# Mutating a minibinder against a bacterial nucleotide modification associated domain-containing protein

Target sequence: MRLFSYKMTHDTGFAPNPFGHTLTLATCKPQIRRLKKQGDWIAGFTSKALTGDRVGEERLIYLMQVGKKLHLRDYYSDPLYQDKIPNLGKSGPIPKTGDNIYRPLVPGAIEPAHFEQLRNPNHWDKDVDVPSAFDLRRDVSGQYALIADEFYYFGAQAIALPEAVRPALPGGQSAHGIQSSEALAERFISFIRSRYQPGRHGNPTRWPEDELTSTSKCGGR

Starting binder, 65 residues: MTDEEIRALLERMMPKDIEPLDGVELAPFFVEQFIKKYGAPPELFPQILRVLLEIFREMDEELRQ

Predicted complex (target, then binder):
Amino acid sequence: MRLFSYKMTHDTGFAPNPFGHTLTLATCKPQIRRLKKQGDWIAGFTSKALTGDRVGEERLIYLMQVGKKLHLRDYYSDPLYQDKIPNLGKSGPIPKTGDNIYRPLVPGAIEPAHFEQLRNPNHWDKDVDVPSAFDLRRDVSGQYALIADEFYYFGAQAIALPEAVRPALPGGQSAHGIQSSEALAERFISFIRSRYQPGRHGNPTRWPEDELTSTSKCGGR
Amino acid sequence: MTDEEIRALLERMMPKDIEPLDGVELAPFFVEQFIKKYGAPPELFPQILRVLLEIFREMDEELRQ
């Protein structure tokens, strides 16, 4: 059992996307998406940049067990994940937050140039209303979508953890996540399983429309 | 161009969910996109890079508080 934890600077229902029957992580976090395996556990925590929570006070936003790992080219066409494709024509924020945004243009698509980036409020150059070249390069470098059937998503209802079950966390950003000891991982996962049913327990910290209307600052200036 | 002008344009251009280590890893690419987008002289590459890396350093410092 492996558990990896990181701190989140954004939580909009995009990365991860907790809607529908699965939690998915198909954008951002390229090292996690490339390197973590089926059976691994991933936990995202609050940060000062996201919620004002300081080191030692971080709260759990989500926990997932990687159930399936699909290359982005296969994720796009998989009939199980079509509702993860953003639909900007539907009302409400949930249809707009989908993370299935990389349509393959050629068989065996691998490189950024092999994908069309679909419109999502989190990944668009707002000055000129075109795809973000940076996001395309970063996201495709992660190669895979990670998909969890067992997940616990708290969002804006992020939970504080007792010290005895609190996973190891990085001081700052961690590209790969910080790994807890196996014993701590087992205690933490058992604590969550005993108190919560799988699925969503809250909405994202911020909806994509709210995120679009705020000036983005790189960690608060 | 001044550092303040470059910083304002970088912040305007910056993806809203960017994370500092991803930003540092791809910083030369980001600077190339800045030069292309705003028609900046290529000679400004080192200045733009320095300002960009300062932004990412500040983001990481905030996470450590």

The site combines target helices and loops. The target's Phe134 offers a hydrophobic surface beside Arg137 and Arg138, one loop carries the acidic Asp125 and Asp127, and another presents Gln173. Every structure here is a prediction, and every binding outcome is drawn from those models without any measurement.

Each trial mutates the running best binder, initially the starting design.

## 1. What do isoleucine 18 to phenylalanine and arginine 64 to serine do?

The binder's loop residue Ile18 rests on target Phe134, and its Arg64, in helix 3, lies against target Gly171 and Gly172. The pair brings a large predicted loss. The variant cannot be placed reliably, so contacts cannot show which mutation is responsible.

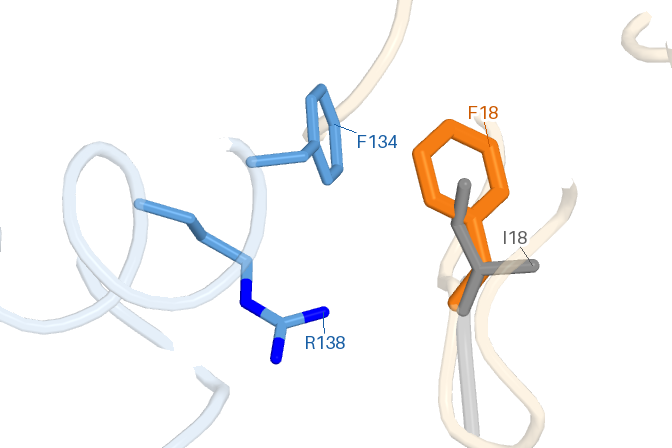
Isoleucine 18 to phenylalanine near target Phe134 and Arg138, with the old side chain gray, the new one orange and target residues blue. Each close-up shows one of several predicted models, with close polar atoms joined by dashes; the text follows the consensus of the predictions, so the two can differ.

## 2. What about proline 20 to histidine and leucine 21 to arginine?

Both helix 2 residues touch target Gln173, and Leu21 hydrogen-bonds to it through the backbone. Predicted affinity is lower. His20 takes over that bond, while Arg21 moves to target Ala175. Losing proline's rigidity or adding a long, charged side chain may be the cost.

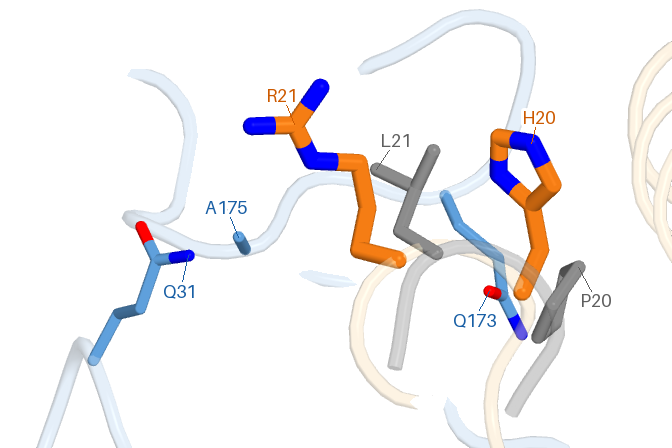
Leucine 21 to arginine and proline 20 to histidine near target Gln173 and Ala175.

## 3. How do methionine 14 to phenylalanine and arginine 64 to threonine fare?

Met14, in the binder's loop, has no stable target contact, while Arg64 meets target Gly171 and Gly172. The mutations are predicted to weaken binding greatly, leaving no dependable pose. Both Arg64 replacements accompany large losses, suggesting that its long side chain matters, though neither is isolated.

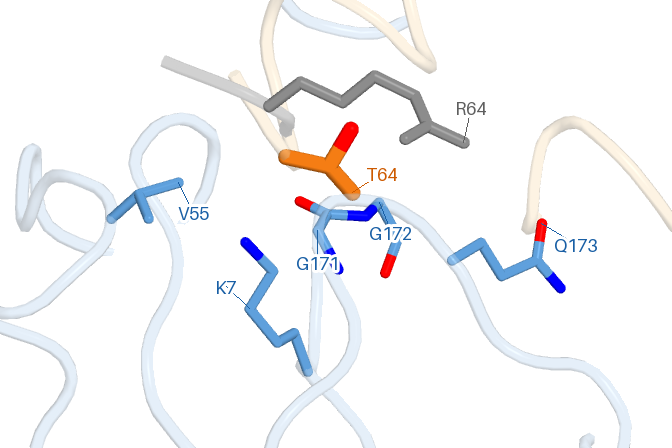
Arginine 64 to threonine, overlaid on the earlier pose, near target Gly171 and Gly172.

## 4. What follows from methionine 14 to valine and lysine 16 to arginine?

Met14 lacks a steady partner, while nearby Lys16 bonds to the backbone of target Pro121 and touches target Glu211. The predicted loss is large, and the binder's placement becomes uncertain. Met14 may help shape the loop, but the contacts offer no explanation.

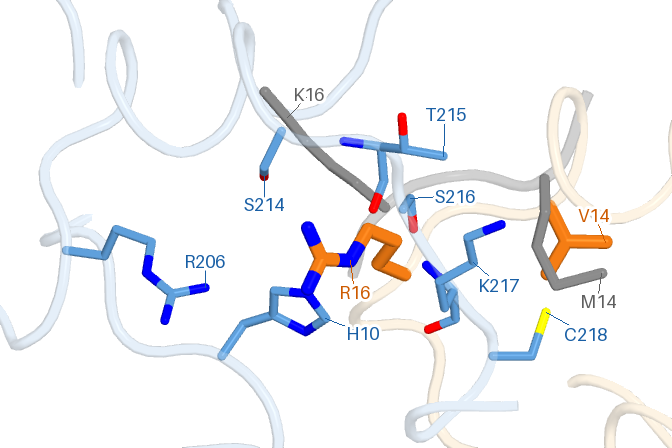
Lysine 16 to arginine and methionine 14 to valine, overlaid on the earlier pose, near target His10 and Arg206.

## 5. What happens with methionine 14 to tyrosine and aspartate 17 to serine?

Unlike Met14, the loop's Asp17 is well connected, touching target His10 and Cys28, hydrogen-bonding to His123 and pairing with Arg138, though close to the like-charged Asp135. Predicted affinity is much lower, with no trustworthy pose. Every Met14 replacement accompanies a large loss, which hints at a structural role.

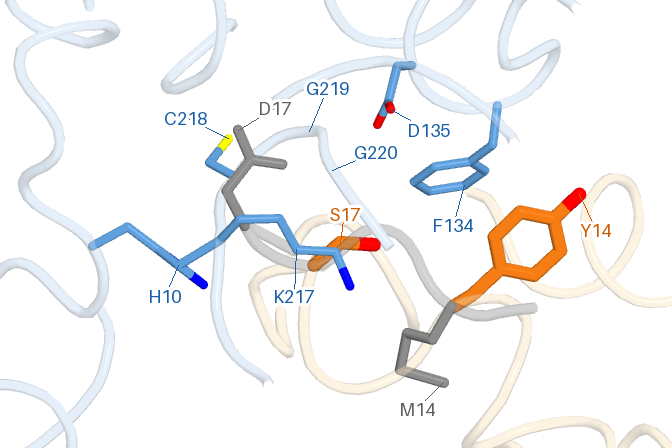
Aspartate 17 to serine and methionine 14 to tyrosine near target His10, Phe134 and Asp135.

## 6. What do glutamate 25 to glutamine and leucine 26 to histidine do?

In helix 2, Glu25 grazes target Gln31, and Leu26 sits against target Phe134 and Arg138. Predicted affinity is about unchanged, so the starting design stays. Gln25 hydrogen-bonds to target Gln31, and His26 to target Arg137 while leaving Arg138. The new bonds may only repay the cost of shedding water.

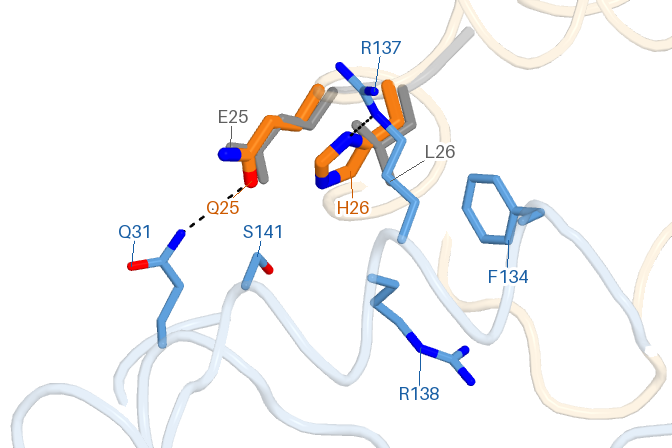
Leucine 26 to histidine and glutamate 25 to glutamine near target Gln31, Phe134 and Arg137.

## 7. What about aspartate 22 to glutamate and phenylalanine 29 to methionine?

Along helix 2, Asp22 touches target Pro30 and Arg138, and Phe29 covers target Ala133, Phe134 and Arg137. The result is a predicted loss. Glu22 forms a salt bridge with target Arg138 but leaves Pro30, and Met29 no longer reaches target Ala133. Poorer packing may outweigh the new bridge.

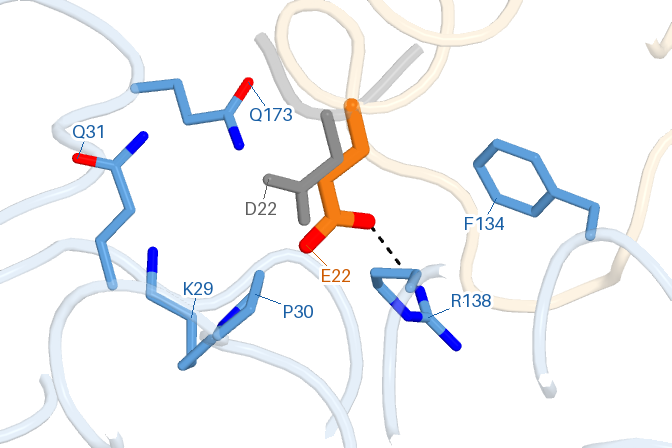
Aspartate 22 to glutamate near target Pro30 and Arg138.

## 8. How do leucine 21 to serine and leucine 26 to phenylalanine fare?

Leu21 contacts target Gln173, and Leu26 contacts target Phe134 and Arg138. A large predicted gain makes this the running best. Phe26 keeps the leucine's partners and adds target Pro30, Arg137 and Ser141, while Ser21 touches target Gln173 and Ala175. Binder Asp22 and Glu25 gain salt bridges to target Arg138 and Arg34, respectively. The broad ring probably fills this patch better, though either mutation could contribute.

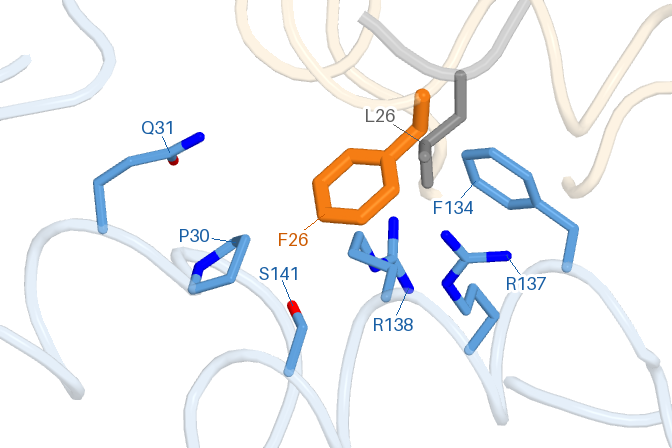
Leucine 26 to phenylalanine among target Pro30, Phe134, Arg137, Arg138 and Ser141.

## 9. What follows from lysine 16 to glycine and phenylalanine 29 to histidine?

Lys16 now meets target His10, Glu211 and Leu212, and Phe29 still covers target Ala133, Phe134 and Arg137. The pair is predicted to weaken binding. Gly16 retains only a backbone bond to target His10, His29 engages only target Arg137, and binder Asp17 loses its salt bridge. Reduced hydrophobic cover or a looser loop could be responsible.

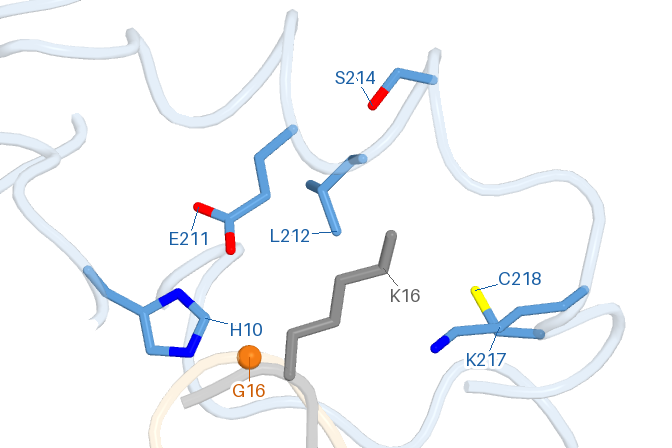
Lysine 16 to glycine near target His10, Glu211 and Leu212.

## 10. What happens with aspartate 17 to glycine and serine 21 to asparagine?

Asp17 bonds to target His123 and Arg138, and Ser21 lies against target Gln173 and Ala175. Predicted affinity is lower. Asn21 adds a hydrogen bond to target Gln173's backbone, but Gly17 only skims the surface. Losing the aspartate's polar bonds plausibly costs more than asparagine returns.

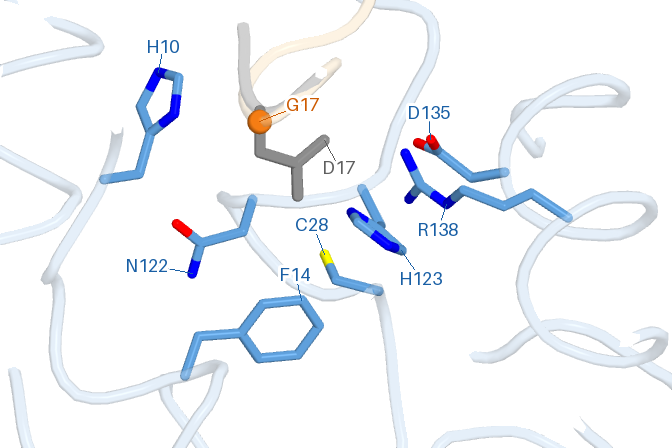
Aspartate 17 to glycine near target His10, His123 and Arg138.

## 11. What do arginine 12 to proline and glutamate 62 to arginine do?

Arg12, in helix 1, brushes target Asp127, and Glu62, in helix 3, rests on target Lys48 and Ala49. A predicted loss follows. Pro12 has no lasting contact, and Arg62 scarcely reaches target Lys48. Proline may disturb the helix, and that lysine may repel the new arginine.

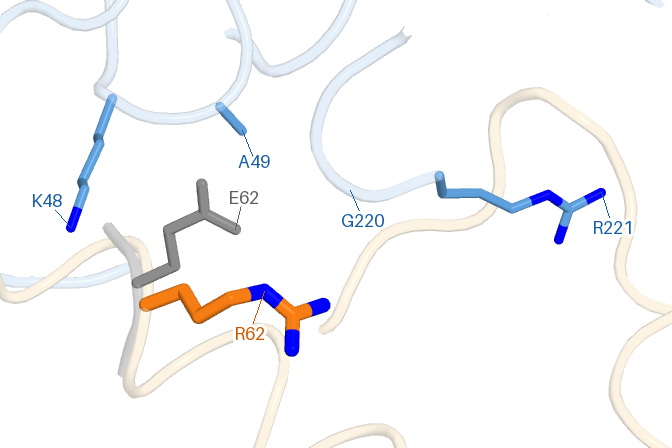
Glutamate 62 to arginine near target Lys48 and Ala49.

## 12. What about glutamate 11 to arginine and lysine 16 to phenylalanine?

Glu11, in helix 1, has no regular partner, while Lys16 meets target His10, Glu211 and Leu212. Predicted binding stays about level, and neither mutation is kept. Arg11 finds no partner either. Phe16 preserves the backbone bond to target His10 and leans on target Thr12 and Asn122, apparently an even trade.

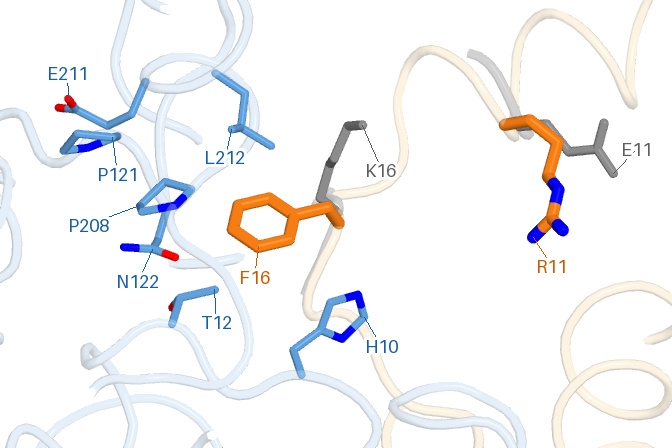
Lysine 16 to phenylalanine and glutamate 11 to arginine, with target His10, Thr12 and Asn122.

## 13. How do lysine 16 to tyrosine and serine 21 to isoleucine fare?

Lys16 bonds to target His10 and Glu211, and Ser21 touches target Gln173 and Ala175. The mutations are predicted to weaken binding. Both new residues keep those partners, but binder Asp17, Asp22 and Glu25 lose their salt bridges. Added bulk may shift the binder away from the target's arginines.

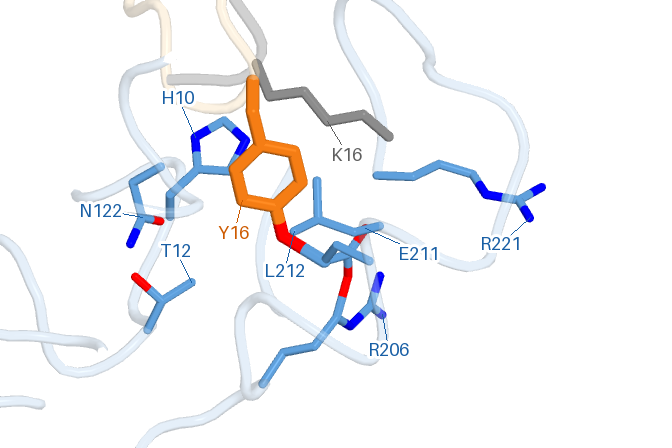
Lysine 16 to tyrosine near target His10 and Glu211.

## 14. What follows from aspartate 17 to glycine and aspartate 22 to leucine?

Both binder aspartates form salt bridges with target Arg138. The predicted loss is large, and no reliable pose emerges. Gly17 accompanies a smaller loss in trial 10, so removing both of the arginine's acidic partners may be especially costly.

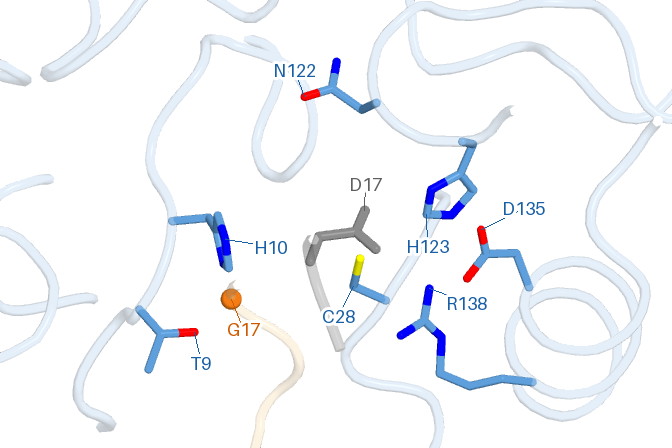
Aspartate 17 to glycine, overlaid on the earlier pose, near target His123 and Arg138.

## 15. What happens with valine 24 to glutamate and lysine 37 to arginine?

In helix 2, Val24 has no consistent contact, and Lys37 pairs with target Asp125. Predicted affinity is higher, and both mutations join the running best. Arg37 bridges target Asp125 and Asp127 and touches Val128, although binder Phe26 loses contact with target Arg137. Arginine's broad charged group likely suits the acidic loop, but Glu24, also without a partner, could help indirectly.

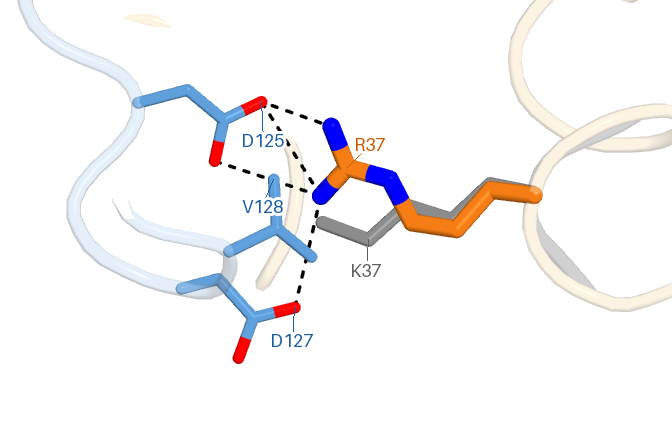
Lysine 37 to arginine near target Asp125, Asp127 and Val128.

## 16. What do serine 21 to histidine and glutamate 25 to aspartate do?

Ser21 touches target Gln173 and Ala175, while Glu25 bonds to target Gln31 and Arg34. The pair gives a predicted loss. His21 adds contact with target Ser174, and Asp25 keeps target Gln31 but loses the Arg34 salt bridge. Aspartate may be too short, or histidine too bulky.

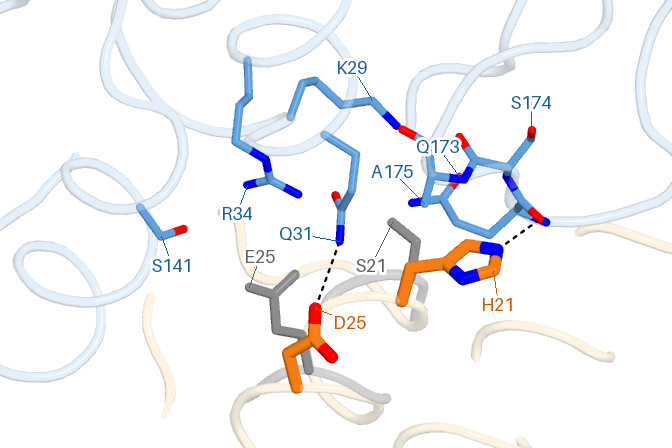
Serine 21 to histidine and glutamate 25 to aspartate near target Gln31, Arg34 and Gln173.

## 17. What about aspartate 17 to serine and serine 21 to glycine?

Asp17 bonds to target His123 and Arg138 near Asp135, and Ser21 rests on target Gln173 and Ala175. Predicted affinity is essentially unchanged, so the running best stands. Ser17 hydrogen-bonds to target His123, Asp135 and Arg138, while Gly21 only grazes target Gln173. Relief of charge repulsion may offset the lost salt bridge, which casts more suspicion on the Met14 mutation in trial 5.

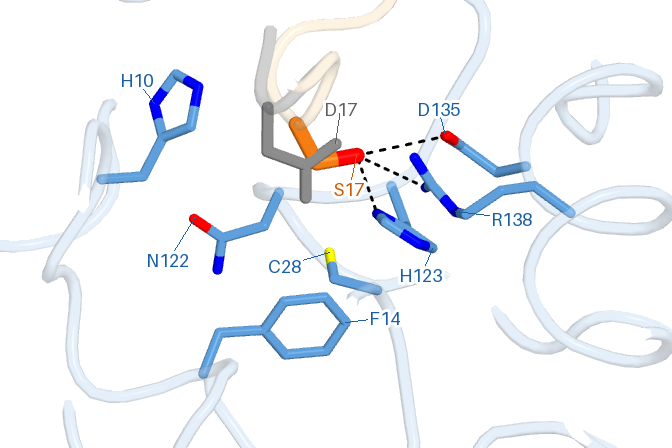
Aspartate 17 to serine near target His123, Asp135 and Arg138.

## Which design comes out best?

The design from trial 15 does, with a large predicted gain over the start. It carries leucine 21 to serine, valine 24 to glutamate, leucine 26 to phenylalanine and lysine 37 to arginine.

Final binder: MTDEEIRALLERMMPKDIEPSDGEEFAPFFVEQFIKRYGAPPELFPQILRVLLEIFREMDEELRQ

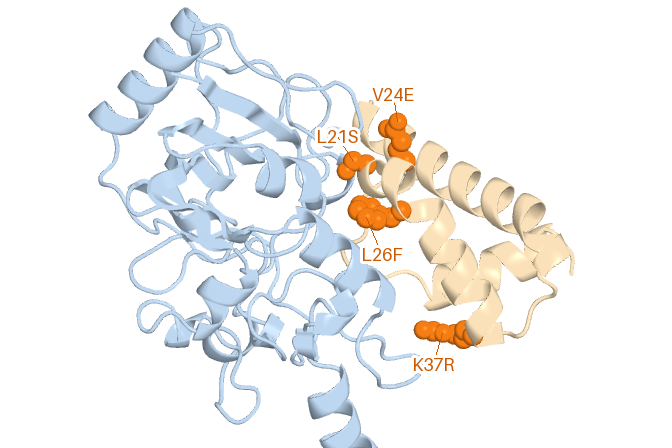
The final complex, with the target pale blue, the binder pale orange and side chains that differ from the start as orange spheres.

## What does this target want from a binder?

Because the mutations come in pairs, preferences at single positions are inferences. The predictions favor a hydrophobic cluster around target Phe134, built from binder Pro15, Ile18, Phe26, Phe29 and Phe30. Around it they favor matched charges: binder Asp22 for target Arg138, binder Glu25 for target Arg34, and binder Arg37 for target Asp125 and Asp127. Binder position 17 does best with a hydrogen-bonding aspartate or serine, and position 21 with a small residue.

The predicted losses argue against replacing binder Met14, Phe29 or Arg64, putting glycine at 17 or bulk at 21, combining proline at 12 with arginine at 62, and leaving target Arg138 without an acidic partner.